# Mutating a minibinder against a Prismane/CO dehydrogenase family protein

The target is a Prismane/CO dehydrogenase family protein from the Terrabacteria group.

Target sequence: MSHTLHRRGTPDSLQNDYVIFAMSAKGINEAGSHAKLQRFLEIIRQFNPVNLGDMKTGNSFITSPETIIGNTKDTSIVHGVFDNREALIKALKAVKDADLGVSVIISGLLDDVHECCRQAGVDRHTCETSLGIWGKTERLPDEDILRFTTMCGHGMVAFSLVKKMIEDIKAGRRTVREAAEELAKPCQCGVFNPSRAAAMLEEILCLWGVRIA

Starting binder sequence: MRRRPRGQYVQIYLFPRRRRRRLALLRAQPDPDGGYFRASLRLHDFDNFEEFEELVELFRRFLESL

Computed backbone of the complex, before any changes:
């Protein structure tokens, strides 16, 4: 699974962008695991994630957390997004203590997630990182757009939607927060970070709007 | 105080704890339009942050040579 892996941005932008997710191990514990995956979602929800989701159902910006939890399947991959280290540490401790027996993965900057594991008393065993995008990269949008769209590992956040949200804010049709939430909606599995998106929109509006005019 | 670099953005696997052989895997996934691919490096049973970053750079240089 690499769907949370290819996030682009500066360390400062990424430092408050955490994903925690759970899934069964096929051929080991998949049968009946939906109850444990539901319990995972119930636990992490207590710590106020900024997004929550399952590709099979949707995210907390397009349906209710209750629906997401209730629809969880043995084959689901279930996600929460946190915008601060303290909340992630608390969620990790609670998931560890619940001892659910499902696979649990976290995403973030390497030094930050190592410290989260240390404080939560959780050992890690495998690390994966992006080596980037290769080939005909001239087809990619600018980095200012990629920072948003790479928060969806399935490519569901369109370049044109990012641009439209910027235009809507400049025109007074949407607040920064409303725009960030609109960007989260198409990322079905719920790994998009709207808090990070809001911060990036504020930054880009200052710089990009001046250059456009 | 200046912040030090925080390393790369990663996925860290926690539970269940498994004993694994020390292994590095280079992975590549084509994008849907077929013009480019996303590459990643997965390191099992790692405990050395500097070694992980050295391997990342080694495989990045390999990709650059293609």
């Amino acid at each position: 699974m690499s769907h949370t892996l290819h996030r682009r941005g500066t360390p400062d932008s990424l430092q408050n962008d955490y994903v925690i997710f759970a899934m069964s191990a096929k051929g080991i514990n998949e049968a009946g695991s939906h109850a444990k995956l539901q319990r995972f979602l119930e636990i992490i929800r207590q710590f106020n994630p900024v997004n929550l989701g399952d590709m099979k159902t949707g995210n907390s910006f397009i349906t209710s957390p209750e629906t997401i939890i209730g629809n969880t399947k043995d084959t689901s991959i279930v996600h929460g997004v946190f915008d601060n280290r303290e909340a992630l540490i608390k969620a990790l401790k609670a998931v560890k203590d619940a001892d659910l027996g499902v696979s649990v993965i976290i995403s973030g900057l390497l030094d930050d997630v190592h410290e989260c594991c240390r404080q939560a008393g959780v050992d890690r065993h495998t690390c994966e990182t992006s080596l980037g995008i290769w080939g005909k990269t001239e087809r990619l949008p600018d980095e200012d757009i990629l920072r948003f769209t790479t928060m969806c590992g399935h490519g569901m956040v369109a370049f044109s939607l990012v641009k439209k949200m910027i235009e809507d804010i400049k025109a007074g049709r949407r607040t920064v927060r409303e725009a960030a939430e609109e960007l989260a909606k198409p990322c079905q599995c719920g790994v998009f970070n709207p808090s990070r998106a809001a911060a990036m929109l504020e930054e880009i509006l200052c710089l990009w709007g001046v250059r456009i005019a | 105080m200046r912040r030090r670099p925080r390393g790369q953005y990663v996925q860290i696997y926690l539970f269940p704890r498994r004993r694994r052989r020390r292994l590095a895997l280079l992975r590549a996934q084509p994008d849907p339009d077929g013009g480019y691919f996303r590459a990643s490096l997965r390191l099992h049973d790692f405990d050395n942050f500097e070694e992980f970053e050295e391997l990342v750079e080694l495989f990045r240089r390999f990709l650059e040579s293609l």

All structures and binding effects described here are computed, not measured.

## Phe15→Asn and Leu41→Trp

With binder mutations Phe15→Asn and Leu41→Trp, predicted binding is sharply reduced, so the starting design remains the reference. Phe15, on the binder's first strand, lies against target Lys96, Val104 and Val122, while Leu41, on the third, meets target Leu131. The variant cannot be placed reliably on the target; lost hydrophobic surface and crowding are both possible causes.

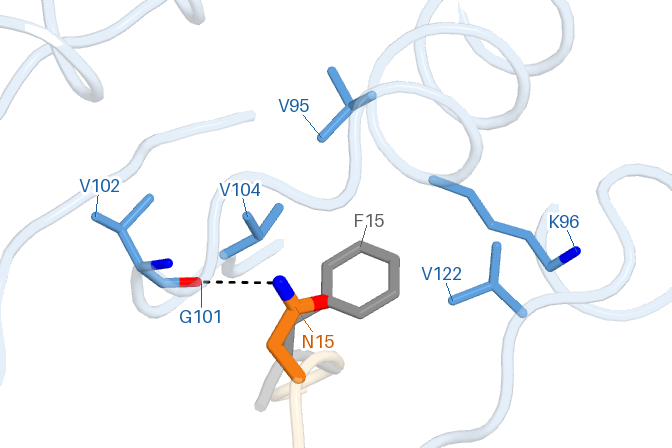
Phe15→Asn near target Lys96, Val104 and Val122, with the old side chain gray, the new one orange and target residues blue. These views use one predicted model apiece and draw its polar contacts as dashes; some don't hold up in repeat predictions, and the text doesn't count them.

## Arg20→Leu and Leu41→Arg

The calculation strongly disfavors Arg20→Leu with Leu41→Arg. Again, no dependable complex emerges. Binder Arg20 is a loop residue without a consistent partner, so suspicion falls on placing a charge at position 41, beside the target's nonpolar Leu131.

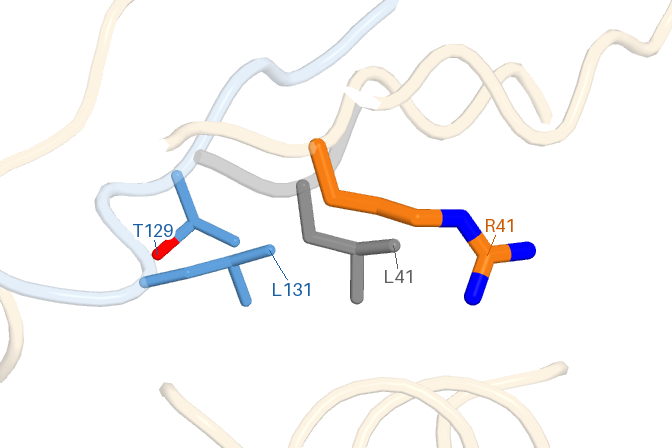
Leu41→Arg beside target Thr129 and Leu131.

## Ile12→Pro and Phe15→Leu

A variant carrying Ile12→Pro and Phe15→Leu, both on the first strand, is predicted to bind more weakly. Proline has no amide hydrogen, and the backbone hydrogen bond to target Ile106 disappears, along with packing against target Val113 and Cys127. Leucine also loses Phe15's packing and its backbone bond to target Val104, so either mutation could be responsible.

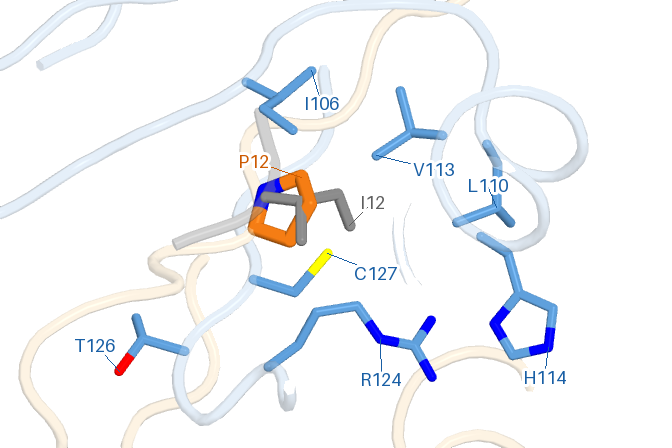
Ile12→Pro among target Ile106, Val113, Arg124 and Cys127.

## Arg27→Leu, Gly35→Ala and Ala39→Glu

Computed binding goes down steeply with Arg27→Leu, Gly35→Ala and Ala39→Glu. The second strand loses Arg27's salt bridge to target Glu128, and Glu39 on the third brings a carboxylate against target Leu131 and Trp134, probably a poor setting for charge. Loop residue Ala35 adds contact with target Lys136 and Arg139, but the individual effects cannot be separated.

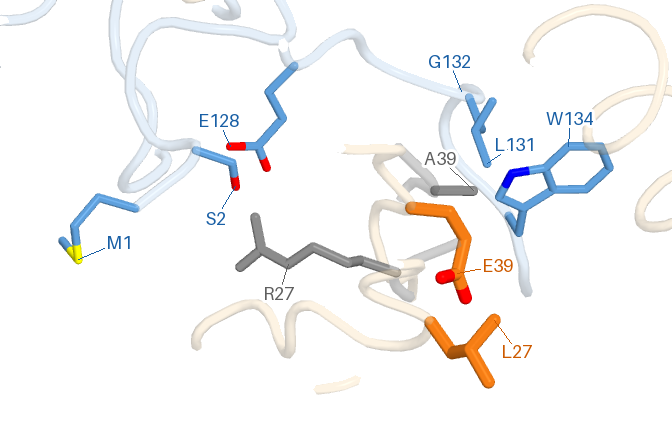
Ala39→Glu and Arg27→Leu with target Glu128, Leu131 and Trp134.

## Phe37→His and Arg42→His

Together, Phe37→His and Arg42→His on the third strand are predicted to be harmful. His37 keeps the backbone bond to target Trp134 but loses the packing against it. His42 offers target Glu128 a hydrogen bond in place of a salt bridge. Histidine may be too polar for the first role and too weakly charged for the second.

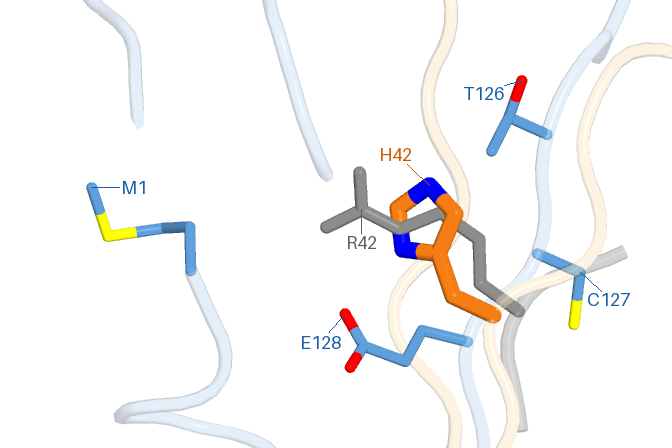
Arg42→His near target Thr126 and Glu128.

## Phe49→Ile, Glu53→Leu and Glu64→Trp

The helix mutations Phe49→Ile, Glu53→Leu and Glu64→Trp leave predicted binding essentially unchanged and are not kept. Ile49 still touches target Leu110 and His114, Leu53 makes fuller contact with target Leu110, and Trp64 meets target Trp134 as glutamate does. The extra hydrophobic surface appears to bring no net benefit.

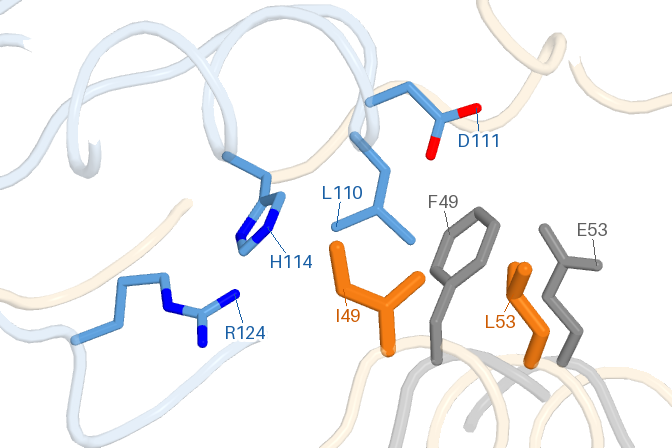
Phe49→Ile and Glu53→Leu near target Leu110, Asp111 and His114.

## Asp45→Asn

Predicted binding is improved by Asp45→Asn, and this variant becomes the reference. Either residue, in the loop after the third strand, bonds to target His125 through the backbone. Elsewhere, binder Phe15 gains contact with target Val95, and binder Arg18 with target Ile28. Removing the charge may help the binder settle, though the local contacts do not explain the gain.

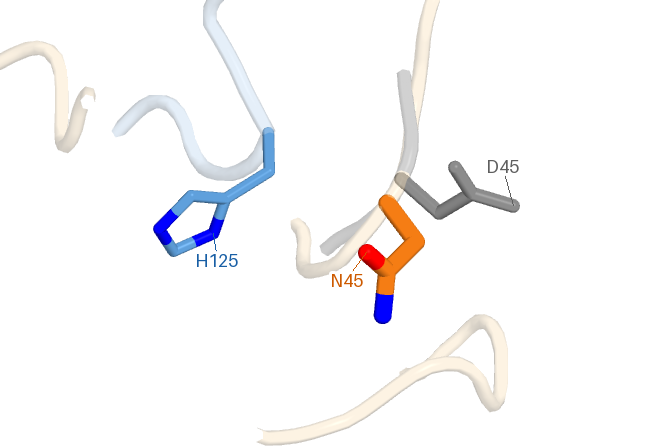
Asp45→Asn beside target His125.

## His44→Thr

His44→Thr is predicted to be harmless but no better, and is not adopted. At the end of the third strand, histidine rests against target Thr126 and hydrogen-bonds to it, whereas threonine only grazes it. That interaction seems dispensable.

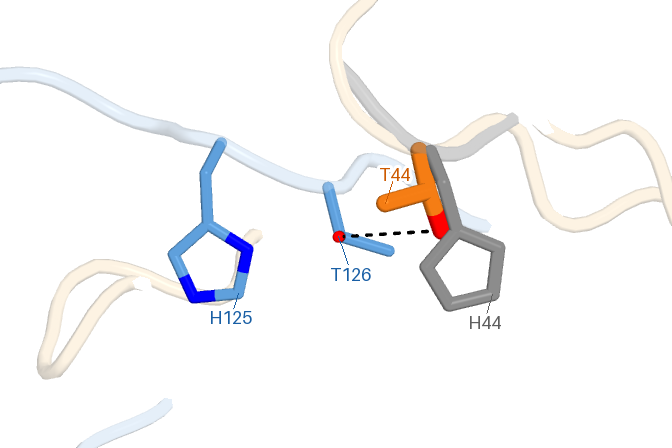
His44→Thr near target His125 and Thr126.

## Leu14→Phe

Computed binding holds about level with Leu14→Phe, so leucine stays. This first-strand position keeps its backbone bond to target Val104, and the ring reaches target Cys117 and Asp123 while giving up target Leu92. The site apparently accommodates either hydrophobic shape.

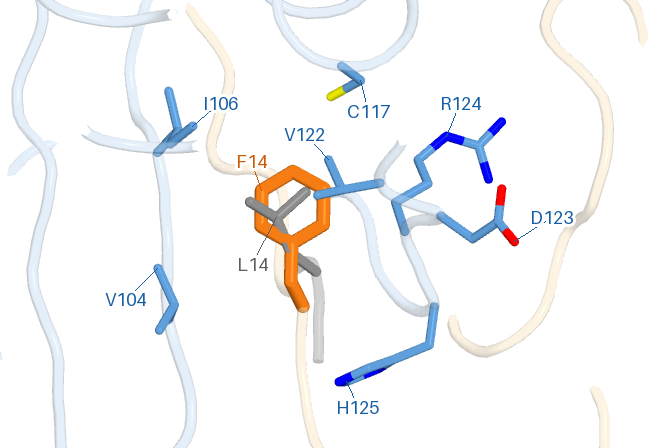
Leu14→Phe among target Val104, Ile106, Cys117 and Val122.

## Arg18→Ser, Leu41→His and Leu63→Tyr

Combining Arg18→Ser, Leu41→His and Leu63→Tyr greatly reduces predicted binding. Loop residue Ser18 no longer reaches target Ala25 and Ile28, and helix residue Tyr63 loses target Trp134. His41 retains leucine's contacts but sets a polar ring against target Leu131. Each variant replacing binder Leu41 fares badly, suggesting that leucine matters, although none changes it alone.

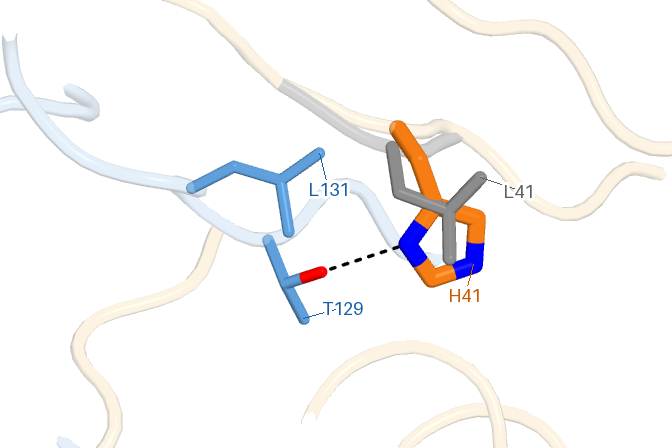
Leu41→His beside target Thr129 and Leu131.

## Arg2→Lys and Gln8→Asn

The calculation favors Arg2→Lys with Gln8→Asn, and both join the reference. Asn8 keeps the backbone bond to target Leu110 but drops a hydrogen bond to target Thr129. The binder's N-terminal loop now engages: Lys2 and Arg4 form backbone bonds to target Gly135 and Ile133 respectively, and binder Arg3 lies against target Trp134. This added interface plausibly explains the gain, though neither mutation can be credited alone.

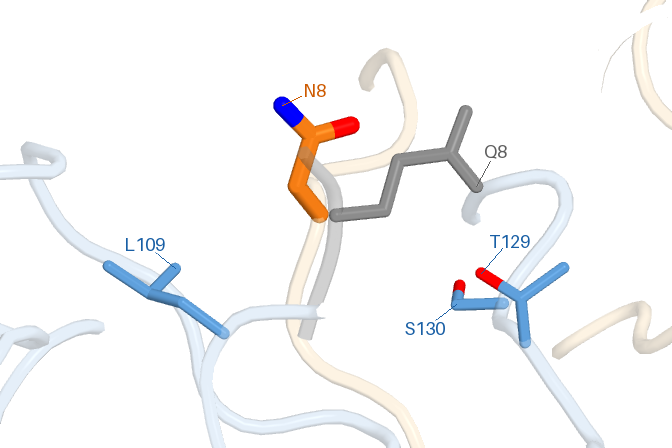
Gln8→Asn near target Leu109, Thr129 and Ser130.

## Gly7→Ile, Ile12→Ser and Phe49→His

With Gly7→Ile, Ile12→Ser and Phe49→His, the design is predicted to bind more weakly. Ser12 hydrogen-bonds to target Arg124 but abandons target Val113 and Cys127. Loop residue Ile7 reaches target Thr10 and Pro11, and His49 bonds to target Asp111, while binder Lys2 and Arg4 lose their backbone pairing. The new contacts seem insufficient to offset these losses.

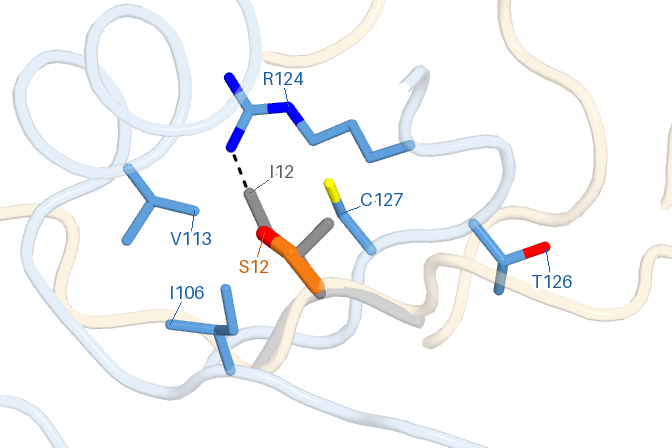
Ile12→Ser among target Val113, Arg124 and Cys127.

## Tyr13→Glu

Tyr13→Glu on the first strand lowers computed binding. Glutamate trades a hydrogen bond to the backbone of target Met1 for one to target Ser103, and stops packing against target His125. Binder Phe15 also loses its backbone bond to target Val104. A shorter, acidic side chain may cover this surface poorly, particularly with target Glu128 nearby.

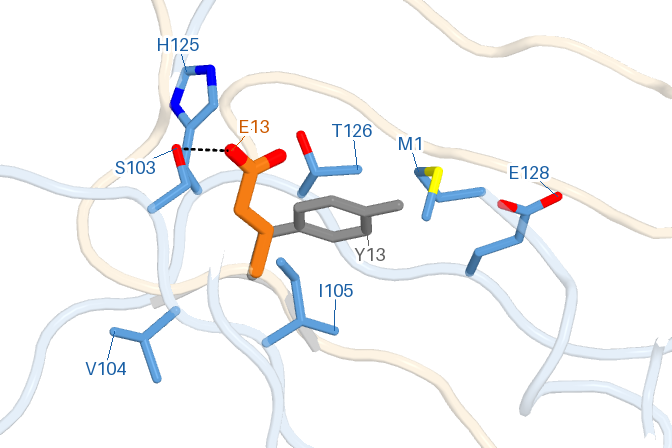
Tyr13→Glu near target Met1, Ser103, His125 and Glu128.

## Tyr13→Arg, Phe52→Ile and Arg60→Tyr

The variant with Tyr13→Arg, Phe52→Ile and Arg60→Tyr is predicted to bind more tightly and becomes the reference. Like glutamate, Arg13 lacks the bond to target Met1, but it preserves packing against target Ile105, His125 and Thr126. On the helix, Ile52 retains only target Cys127, while Tyr60 covers target Leu131 and Trp134, a patch that arginine merely brushes. An aromatic ring should suit that nonpolar surface, but its contribution is not isolated.

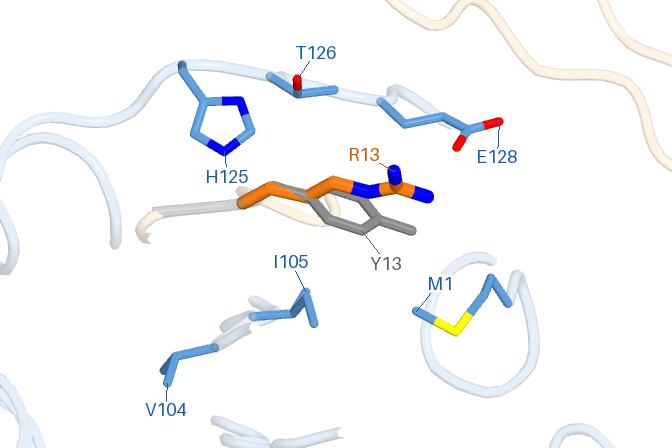
Tyr13→Arg near target Ile105, His125, Thr126 and Glu128.

## Arg4→Ser

Arg4→Ser is disfavored by the calculation. In the reference, Arg4 pairs with the backbone of target Ile133, hydrogen-bonds to the backbones of target Thr137, Leu140 and Pro141, and forms a salt bridge with target Glu143. Serine replaces this network with a hydrogen bond to target Arg8, suggesting that arginine's reach and charge anchor the N-terminal loop.

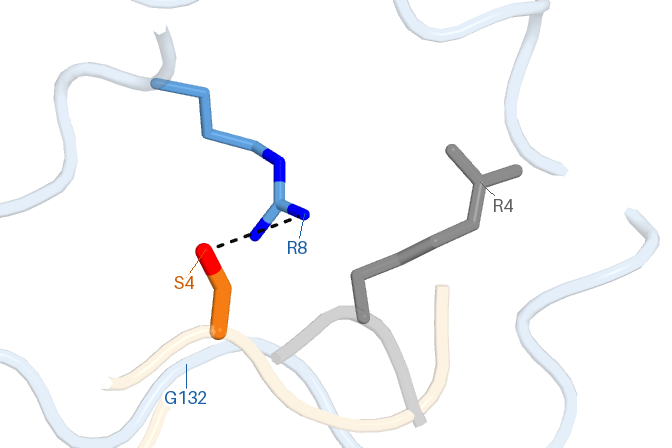
Arg4→Ser near target Arg8 and Gly132, with the old binder superimposed on the new pose.

## Leu43→Asp and Phe49→His

Predicted binding falls sharply with Leu43→Asp and Phe49→His. Asp43 keeps the third strand's backbone bond to target Cys127, but nearby binder Asn45 and Phe46 lose theirs to target His125 and Arg124. His49 again bonds to target Asp111. Aspartate, charged and a poor strand former, may unsettle the pairing, although histidine could share the blame.

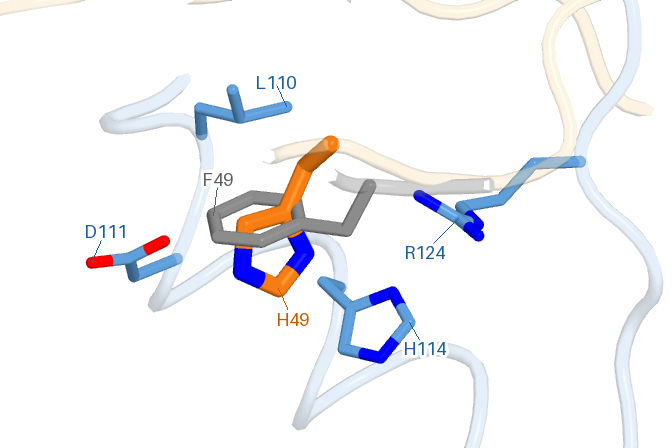
Phe49→His near target Leu110, Asp111 and His114.

## The resulting design

The best design carries Arg2→Lys, Gln8→Asn, Tyr13→Arg, Asp45→Asn, Phe52→Ile and Arg60→Tyr. Its predicted binding is greatly improved over the start, and its interface is modelled with confidence.

Final binder sequence: MKRRPRGNYVQIRLFPRRRRRRLALLRAQPDPDGGYFRASLRLHNFDNFEEIEELVELFYRFLESL

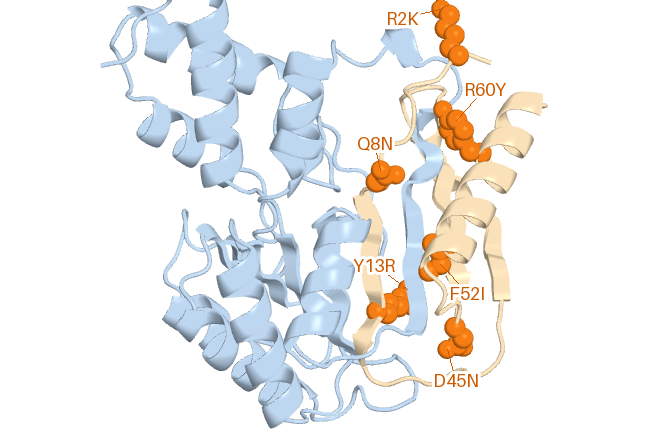
The whole final complex, with the target pale blue, the binder pale orange and side chains that differ from the start as orange spheres.

## What the target wants from a binder

The predictions favor backbone pairing by the binder's first and third strands, supported by nonpolar side chains: Ile12, Leu14 or Phe14, Phe15, Phe37, Ala39, Leu41 and Leu43. Much of this evidence comes from combined mutations, so individual preferences are tentative.

Favored designs place binder Arg27 and Arg42 against target Glu128, and binder Arg4 against target Glu143. They also have neutral Asn45, tyrosine or arginine at position 13, and, in the best case, Tyr60 over target Leu131 and Trp134.

The calculations argue against proline or serine at binder position 12, serine at 4, acidic residues at 13, 39 or 43, and bulky or polar replacements at 41. Extra contacts alone do not ensure better predicted binding, especially when backbone pairing or hydrophobic packing is lost in exchange.